# Shaping a minibinder for a bacterial cupin domain-containing protein

The target, a bacterial cupin domain-containing protein: MSLIESYSVKEAGFNPFLIREGWQIAQLNFFEEQHINNINKMEVHHDTDEVFILLEGKAVLISGAIKDNVIKFSADIVKPYVVYNVPKNVWHNIAMEEGCKLLIVEKSGTHINDVEYMPLNIAQINDLKIEAKKY

The starting design, a 91-residue minibinder: MTRAERRSMIRMFQNILKVLTGHLERATTSRDREFYLQEIVDSAKAIRKNAQAIGDPETDEGVVIEVIGIIAEYADDGAEASAFIADLLSV

The two are predicted to dock like this:
């Protein structure tokens, strides 16, 4: 009866739920791969920015800058009511605590056709954890 | 990529396929149907590649059968259906 669509996302992990030509909205619900102790790679998108908005719980948005073949990590505590945008071509990941839920806005089809991964070695993983755990 | 990571990718794209199919069912223009059909085929190809990598022909063949049915139902004509099916089978 209502012409208004509504979505409730309960599934763990990355769940795009509203998909249109040119854009999509996904909900990222905590799953173990996103726990700080399990982050072992970075990802980058070349054709889209990626917007993160905290719905519930705690998360740290991690970015990496590469200079002279060395990656330097930066961490941003995700605050309620603040909109975070990861520009295209920026290496990133997000560390989540159990119960954390995030809203993501980006170009539709990004995780099919526009994702590149950079596996991290043990030293890089330790550097990432140090940076992320400053908070 | 490990077998566990590939199964996680398969499950993610299977869920995305369900969402896209729901959007396709509600689409009211030929342009929107074509868009969702392309996204469905691309998601299915991701499932196929991961299923092939772990030696799971049941998952691979199953998504082909499912998506051919969707293409047959929603493509505007036989030429469009043939193009989508060829794309699906290219993997």
């Amino acid at each position: 009866m209502s012409l208004i669509e509504s979505y409730s996302v309960k599934e763990a992990g990355f769940n795009p739920f509203l998909i249109r030509e040119g854009w999509q909205i996904a909900q990222l619900n905590f799953f173990e791969e996103q726990h700080i102790n399990n982050i072992n790679k970075m990802e980058v998108h070349h054709d889209t920015d990626e917007v993160f908005i905290l719905l519930e719980g705690k998360a740290v948005l991690i970015s990496g800058a590469i200079k002279d073949n060395v990656i330097k990590f930066s961490a941003d505590i995700v605050k309620p009511y603040v909109v975070y945008n990861v520009p295209k071509n920026v290496w990133h990941n997000i560390a989540m605590e159990e119960g954390c839920k995030l809203l993501i806005v980006e170009k539709s089809g990004t995780h099919i056709n526009d994702v590149e991964y950079m596996p991290l070695n043990i030293a890089q993983i330790n550097d990432l954890k140090i940076e992320a755990k400053k908070y | 990529m490990t077998r566990a990571e590939r199964r996680s990718m398969i499950r993610m794209f299977q869920n995305i396929l369900k969402v896209l199919t729901g959007h396709l069912e509600r689409a009211t223009t030929s342009r929107d149907r074509e868009f969702y059909l392309q996204e469905i085929v691309d998601s299915a190809k991701a499932i196929r590649k991961n299923a092939q990598a772990i030696g799971d022909p049941e998952t691979d063949e199953g998504v082909v059968i499912e998506v051919i049915g969707i293409i047959a139902e929603y493509a505007d004509d036989g030429a469009e259906a043939s193009a989508f099916i060829a794309d699906l089978l290219s993997v």

The site centres on a target strand running from F14 to R20, which offers both hydrophobic side chains and backbone groups for hydrogen bonding. The binder's first two helices lie against it and also reach target E21, in a loop, and H111 and I112, in a helix. All structures and outcomes here are computed predictions, not measurements, and real binding may differ.

## Along the target strand

Q: Binder V19, in helix 1, rests against target F17 and I19. What does V19Y do?

A: It is predicted to improve binding and is carried forward. The tyrosine lies across target N15, P16 and F17. Hydrogen bonds also appear from binder S8 to target E33, and from binder N15 to target N15 and the F14 backbone. The broad ring probably covers the strand better and helps seat the helix.

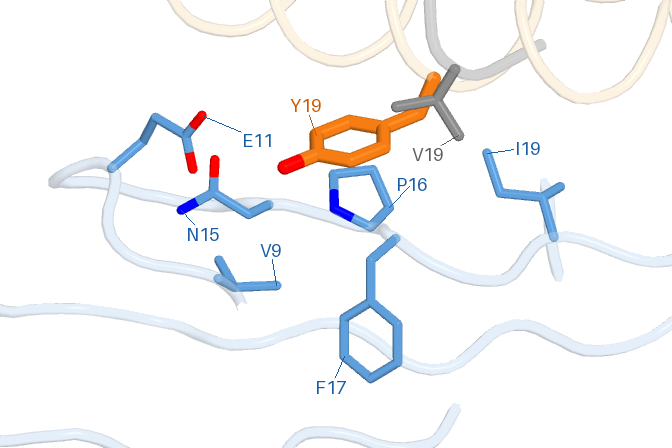
V19Y beside target N15, P16, F17 and I19, with the old side chain gray, the new one orange and target residues blue. Only one of the repeated predictions is pictured each time, with dashes for its possible hydrogen bonds; the discussion ignores those that don't recur across predictions.

Q: Binder H23, one turn along, touches target L18 and I19 and hydrogen-bonds to the backbone of F17 and I19. How does H23F fare?

A: This candidate underperforms the best design so far in silico, so histidine stays. Phenylalanine contacts target F17, L18 and I19, but lacks the ring nitrogens needed for those hydrogen bonds, which likely explains the loss.

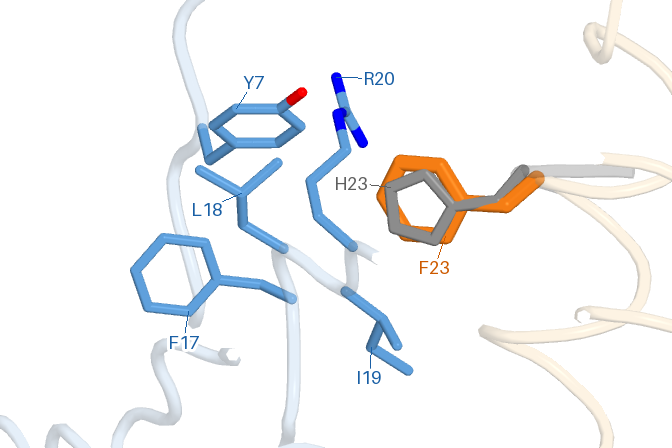
H23F beside target F17, L18 and I19.

Q: Binder S8 hydrogen-bonds to target E33, binder N15 to target F14 and N15, and binder Y19 covers target N15 through F17. What follows from S8N+N15V+Y19Q?

A: A predicted loss, and none is kept. Binder N8 preserves the bond to E33, but V15 touches target N15 without hydrogen bonding, and Q19 only grazes the strand. Losing the polar contacts, the ring or both could be responsible.

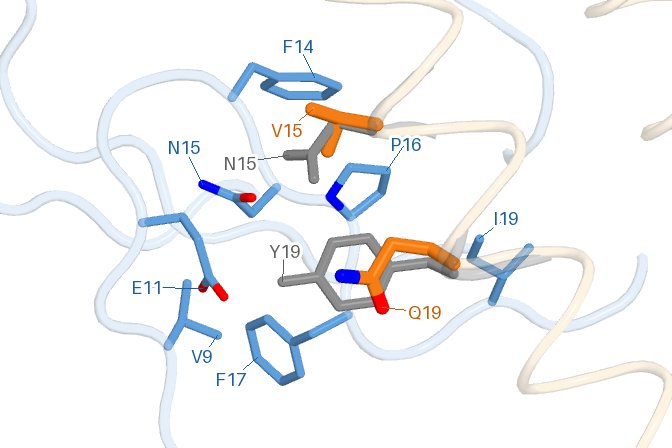
Y19Q+N15V beside target F14, N15, P16 and F17.

Q: Binder Y36, in helix 2, leans on target I19 and hydrogen-bonds to its backbone. What happens with Y36A?

A: The candidate is far less likely to bind, by the model, and is dropped. Alanine makes no lasting target contact, and binder N15 and H23 lose their bonds to the backbone of target F14 and F17, respectively. Although some contacts form elsewhere, the tyrosine appears to keep the binder aligned on the strand.

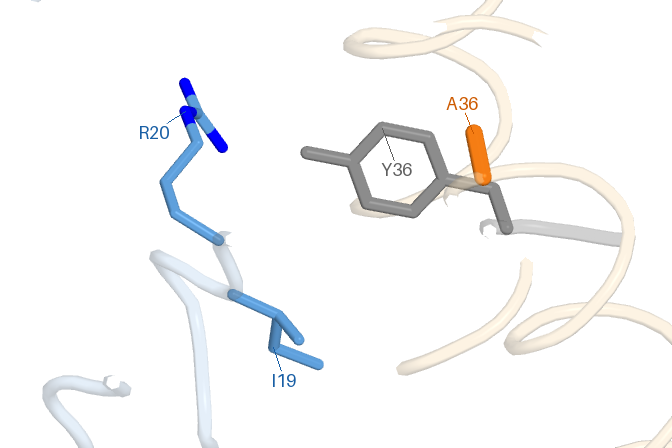
Y36A beside target I19 and R20.

## Around target H111 and I112

Q: Binder M12 sits against target F14 and H111, binder H23 bonds to the strand backbone, and binder E39 brushes target S108, G109, I112 and N113. What comes of M12W+H23V+E39L?

A: A large predicted loss, and all are discarded. The model cannot place this binder reliably, so contacts offer no explanation. Crowding by tryptophan or the loss of histidine's hydrogen bonds is plausible, but no single substitution can be blamed.

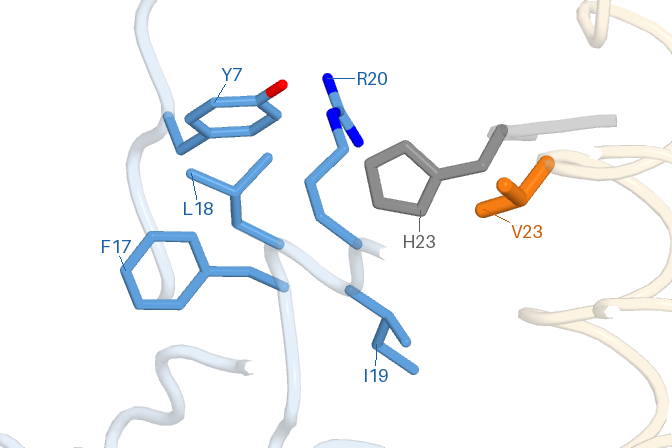
H23V beside target F17, L18 and I19.

Q: Binder S43, in helix 2, only just reaches target I112. What is the effect of S43V?

A: It outperforms in silico and joins V19Y in the best design so far. Valine nestles against target I112, which also gains contact with binder I16 while losing binder F13. A small hydrophobic side chain probably suits the isoleucine better than a hydroxyl does.

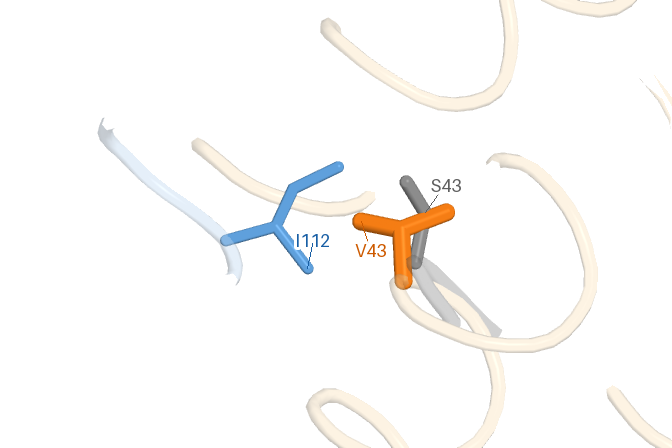
S43V beside target I112.

## Helix 1 and the periphery

Q: Binder E5 and M9 skim target N40 and Y117, respectively, while binder I16 meets target F14, P16 and I112. How does E5Q+M9D+I16Y compare?

A: Predicted binding is about the same, and the set is not kept. Binder Q5 hydrogen-bonds to target K41, D9 to target Y117, and Y16 to target Q24 and the G109 backbone. The cost of stripping water from these polar groups may offset the new bonds.

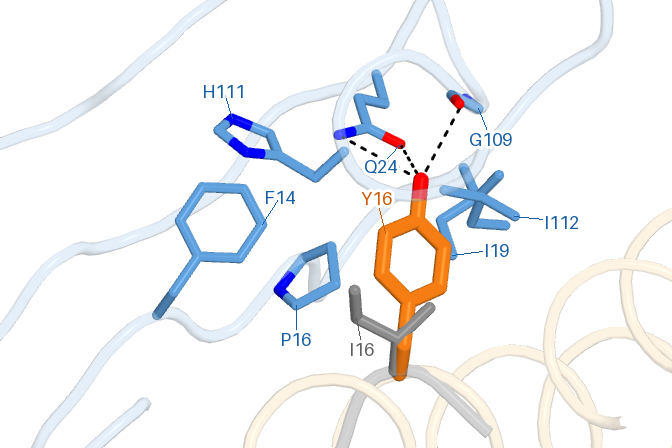
I16Y among target F14, P16, I19, Q24, G109 and I112.

Q: Binder E5 grazes target N40, binder K18 forms a salt bridge with target E11, and binder K49 has no stable target partner. What about E5Q+K18R+K49R?

A: It performs on a par in silico and is not adopted. Arginine preserves the bridge to E11, while binder Q5 still only grazes N40 and R49 stays unengaged. Essentially unchanged contacts fit the result.

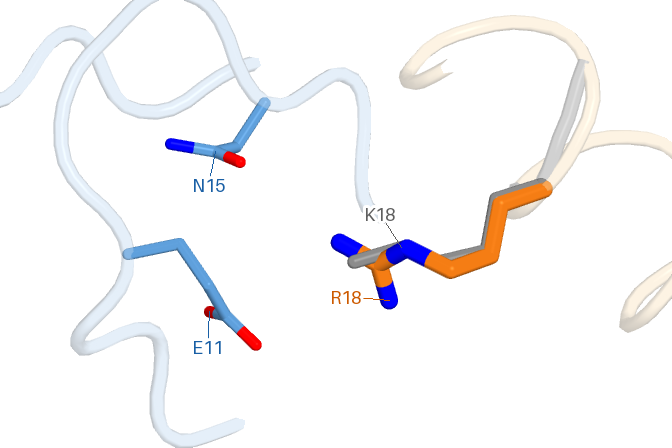
K18R beside target E11 and N15.

Q: Binder M9 lightly touches target Y117. What does M9D do alone?

A: It leaves predicted binding much as it was, so methionine stays. Aspartate also makes only a glancing contact, without the hydrogen bond seen in the earlier combination.

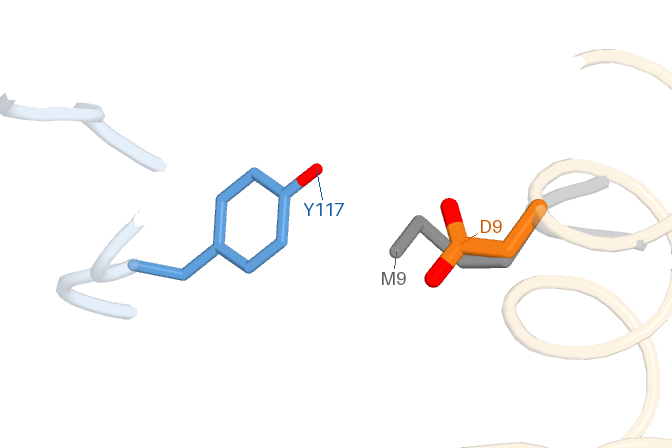
M9D beside target Y117.

Q: Binder K18 pairs with the negative charge of target E11. How does K18R fare alone?

A: There is no clear predicted gain or loss, and lysine stays. Here arginine merely brushes target E11 and N15, suggesting that the salt bridge contributes little.

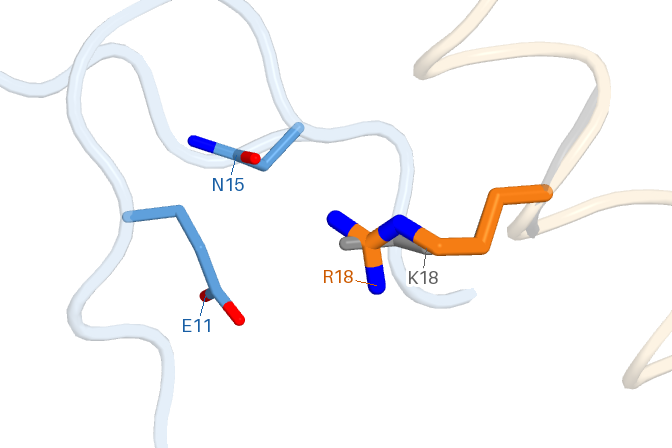
K18R near target E11 and N15.

Q: Binder R7, in helix 1, makes no persistent contact with the target. What happens when R7E reverses its charge?

A: The candidate is about as likely to bind, by the model, and is set aside. Glutamate finds no target partner either, which is probably why the charge matters little.

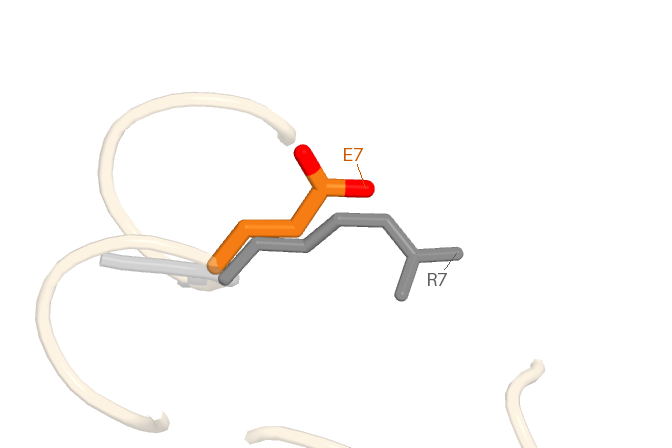
R7E, with no target residue close enough to be drawn.

Q: Binder T28, in the loop between helices 1 and 2, does not engage the target. What does T28R bring?

A: No appreciable change in silico, and it is not kept. Even the long arginine gains no lasting contact, so the position seems to lie outside the interface.

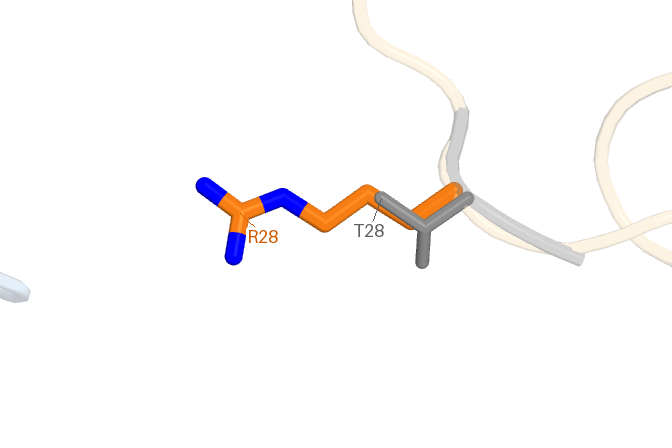
T28R, with no target residue near enough to show.

Q: Binder E5 and M9 lightly touch target N40 and Y117, and binder E73, in helix 3, has no regular target contact. What is the result of E5Q+M9D+E73R?

A: A predicted gain, and all three are carried forward. Binder Q5 and D9 rest against and hydrogen-bond to target K41 and Y117, respectively, and binder M1 also meets Y117. Binder R73 stays unengaged. The extended polar interface may help, but the same bonds brought no gain alongside I16Y, and E73R could act indirectly. The credit belongs to the combination.

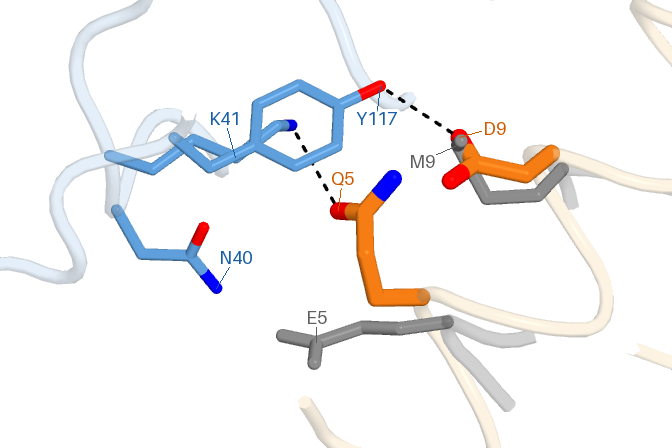
E5Q+M9D beside target N40, K41 and Y117.

Q: In the best design so far, binder K18 now only skims target E11. What does K18R do in this setting?

A: Predicted binding holds level, and lysine is retained. Arginine restores the salt bridge, but this pairing seems to come and go with little consequence.

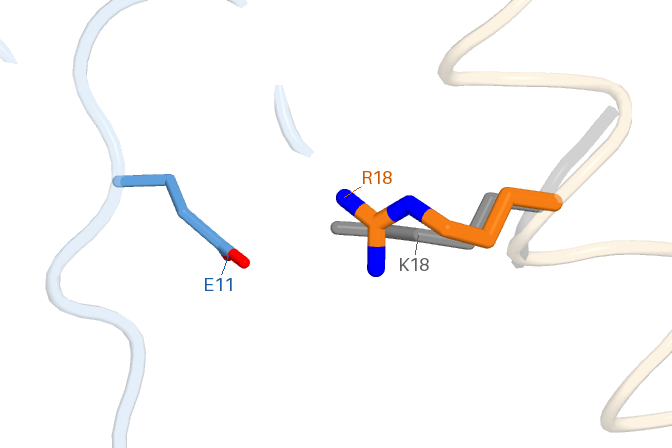
K18R beside target E11.

Q: Binder T2, in the loop before helix 1, has no settled target contact. How does T2S compare?

A: It performs about equally in silico and is left out. Serine is likewise unengaged, and a new contact between binder Q5 and target Y117 apparently adds little.

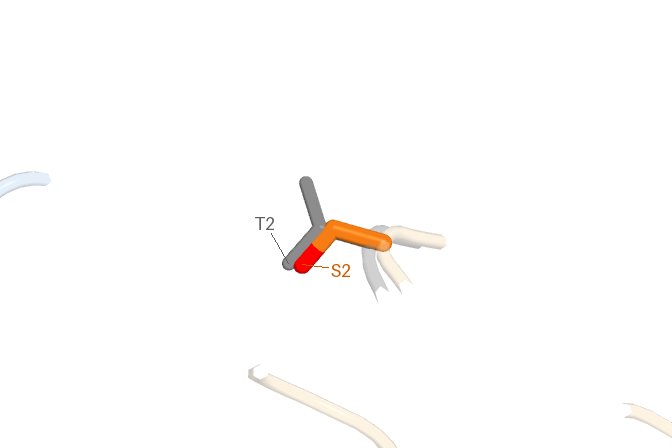
T2S, with no target residue within drawing range.

## Across from target N15, P16 and F17

Q: Binder Y19 covers target N15, P16 and F17, and now also hydrogen-bonds to target N15. What happens with Y19V, a return to the starting residue?

A: It is predicted to impair binding severely, so tyrosine stays. Valine touches only target F17 and I19. Binder N15 loses its bond to the target F14 backbone, and binder D9 loses hold of target Y117. The ring therefore seems to support contacts well along helix 1.

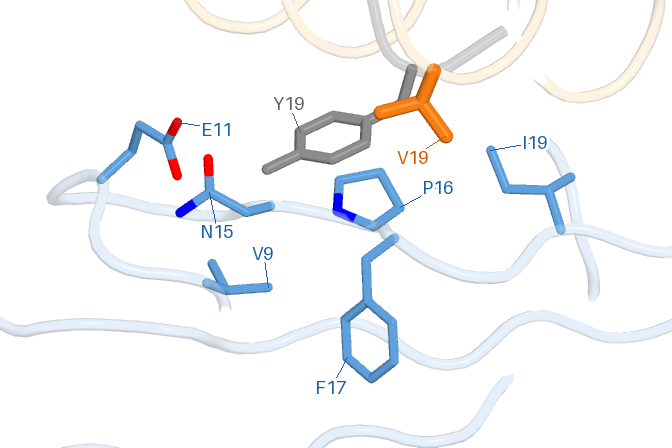
Y19V beside target N15, P16, F17 and I19.

## The whole interface

The best design overall carries E5Q+M9D+V19Y+S43V+E73R. By the model, it is far more likely to bind than the starting design, and its interface is predicted with confidence.

Its sequence: MTRAQRRSDIRMFQNILKYLTGHLERATTSRDREFYLQEIVDVAKAIRKNAQAIGDPETDEGVVIEVIGIIARYADDGAEASAFIADLLSV

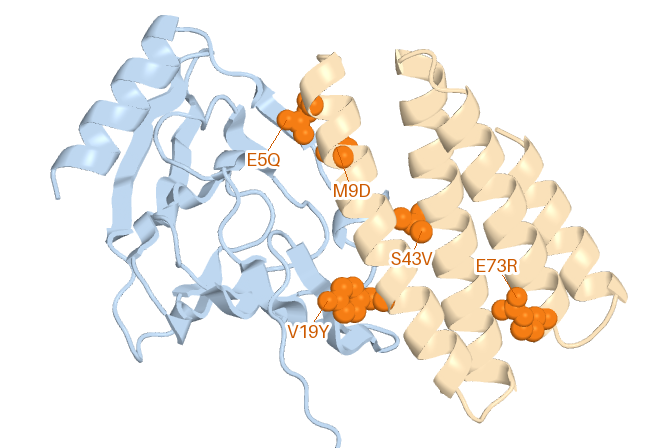
The final complex, with the target pale blue, the binder pale orange and side chains that differ from the start as orange spheres.

The predictions favor a binder that both covers the target's F14 to R20 strand and hydrogen-bonds to its backbone. Single substitutions support tyrosine over valine at binder position 19, histidine over phenylalanine at 23, and tyrosine over alanine at 36: each preferred residue combines a ring with a hydrogen-bonding group. At binder position 43, they favor a small hydrophobic valine against target I112.

Binder M12, I16, L20 and F35 supply further nonpolar contact, while binder S8, N15 and R31 supply polar partners, though none is tested alone. Glutamine at binder position 5 and aspartate at 9 reach target K41 and Y117, with a predicted gain only when accompanied by E73R.

The predictions argue against shrinking either tyrosine or removing side chains that bond to the strand backbone. They show little to gain from exchanging lysine for arginine at binder position 18, or from the substitutions tried away from the target at positions 2, 7, 28 and 49.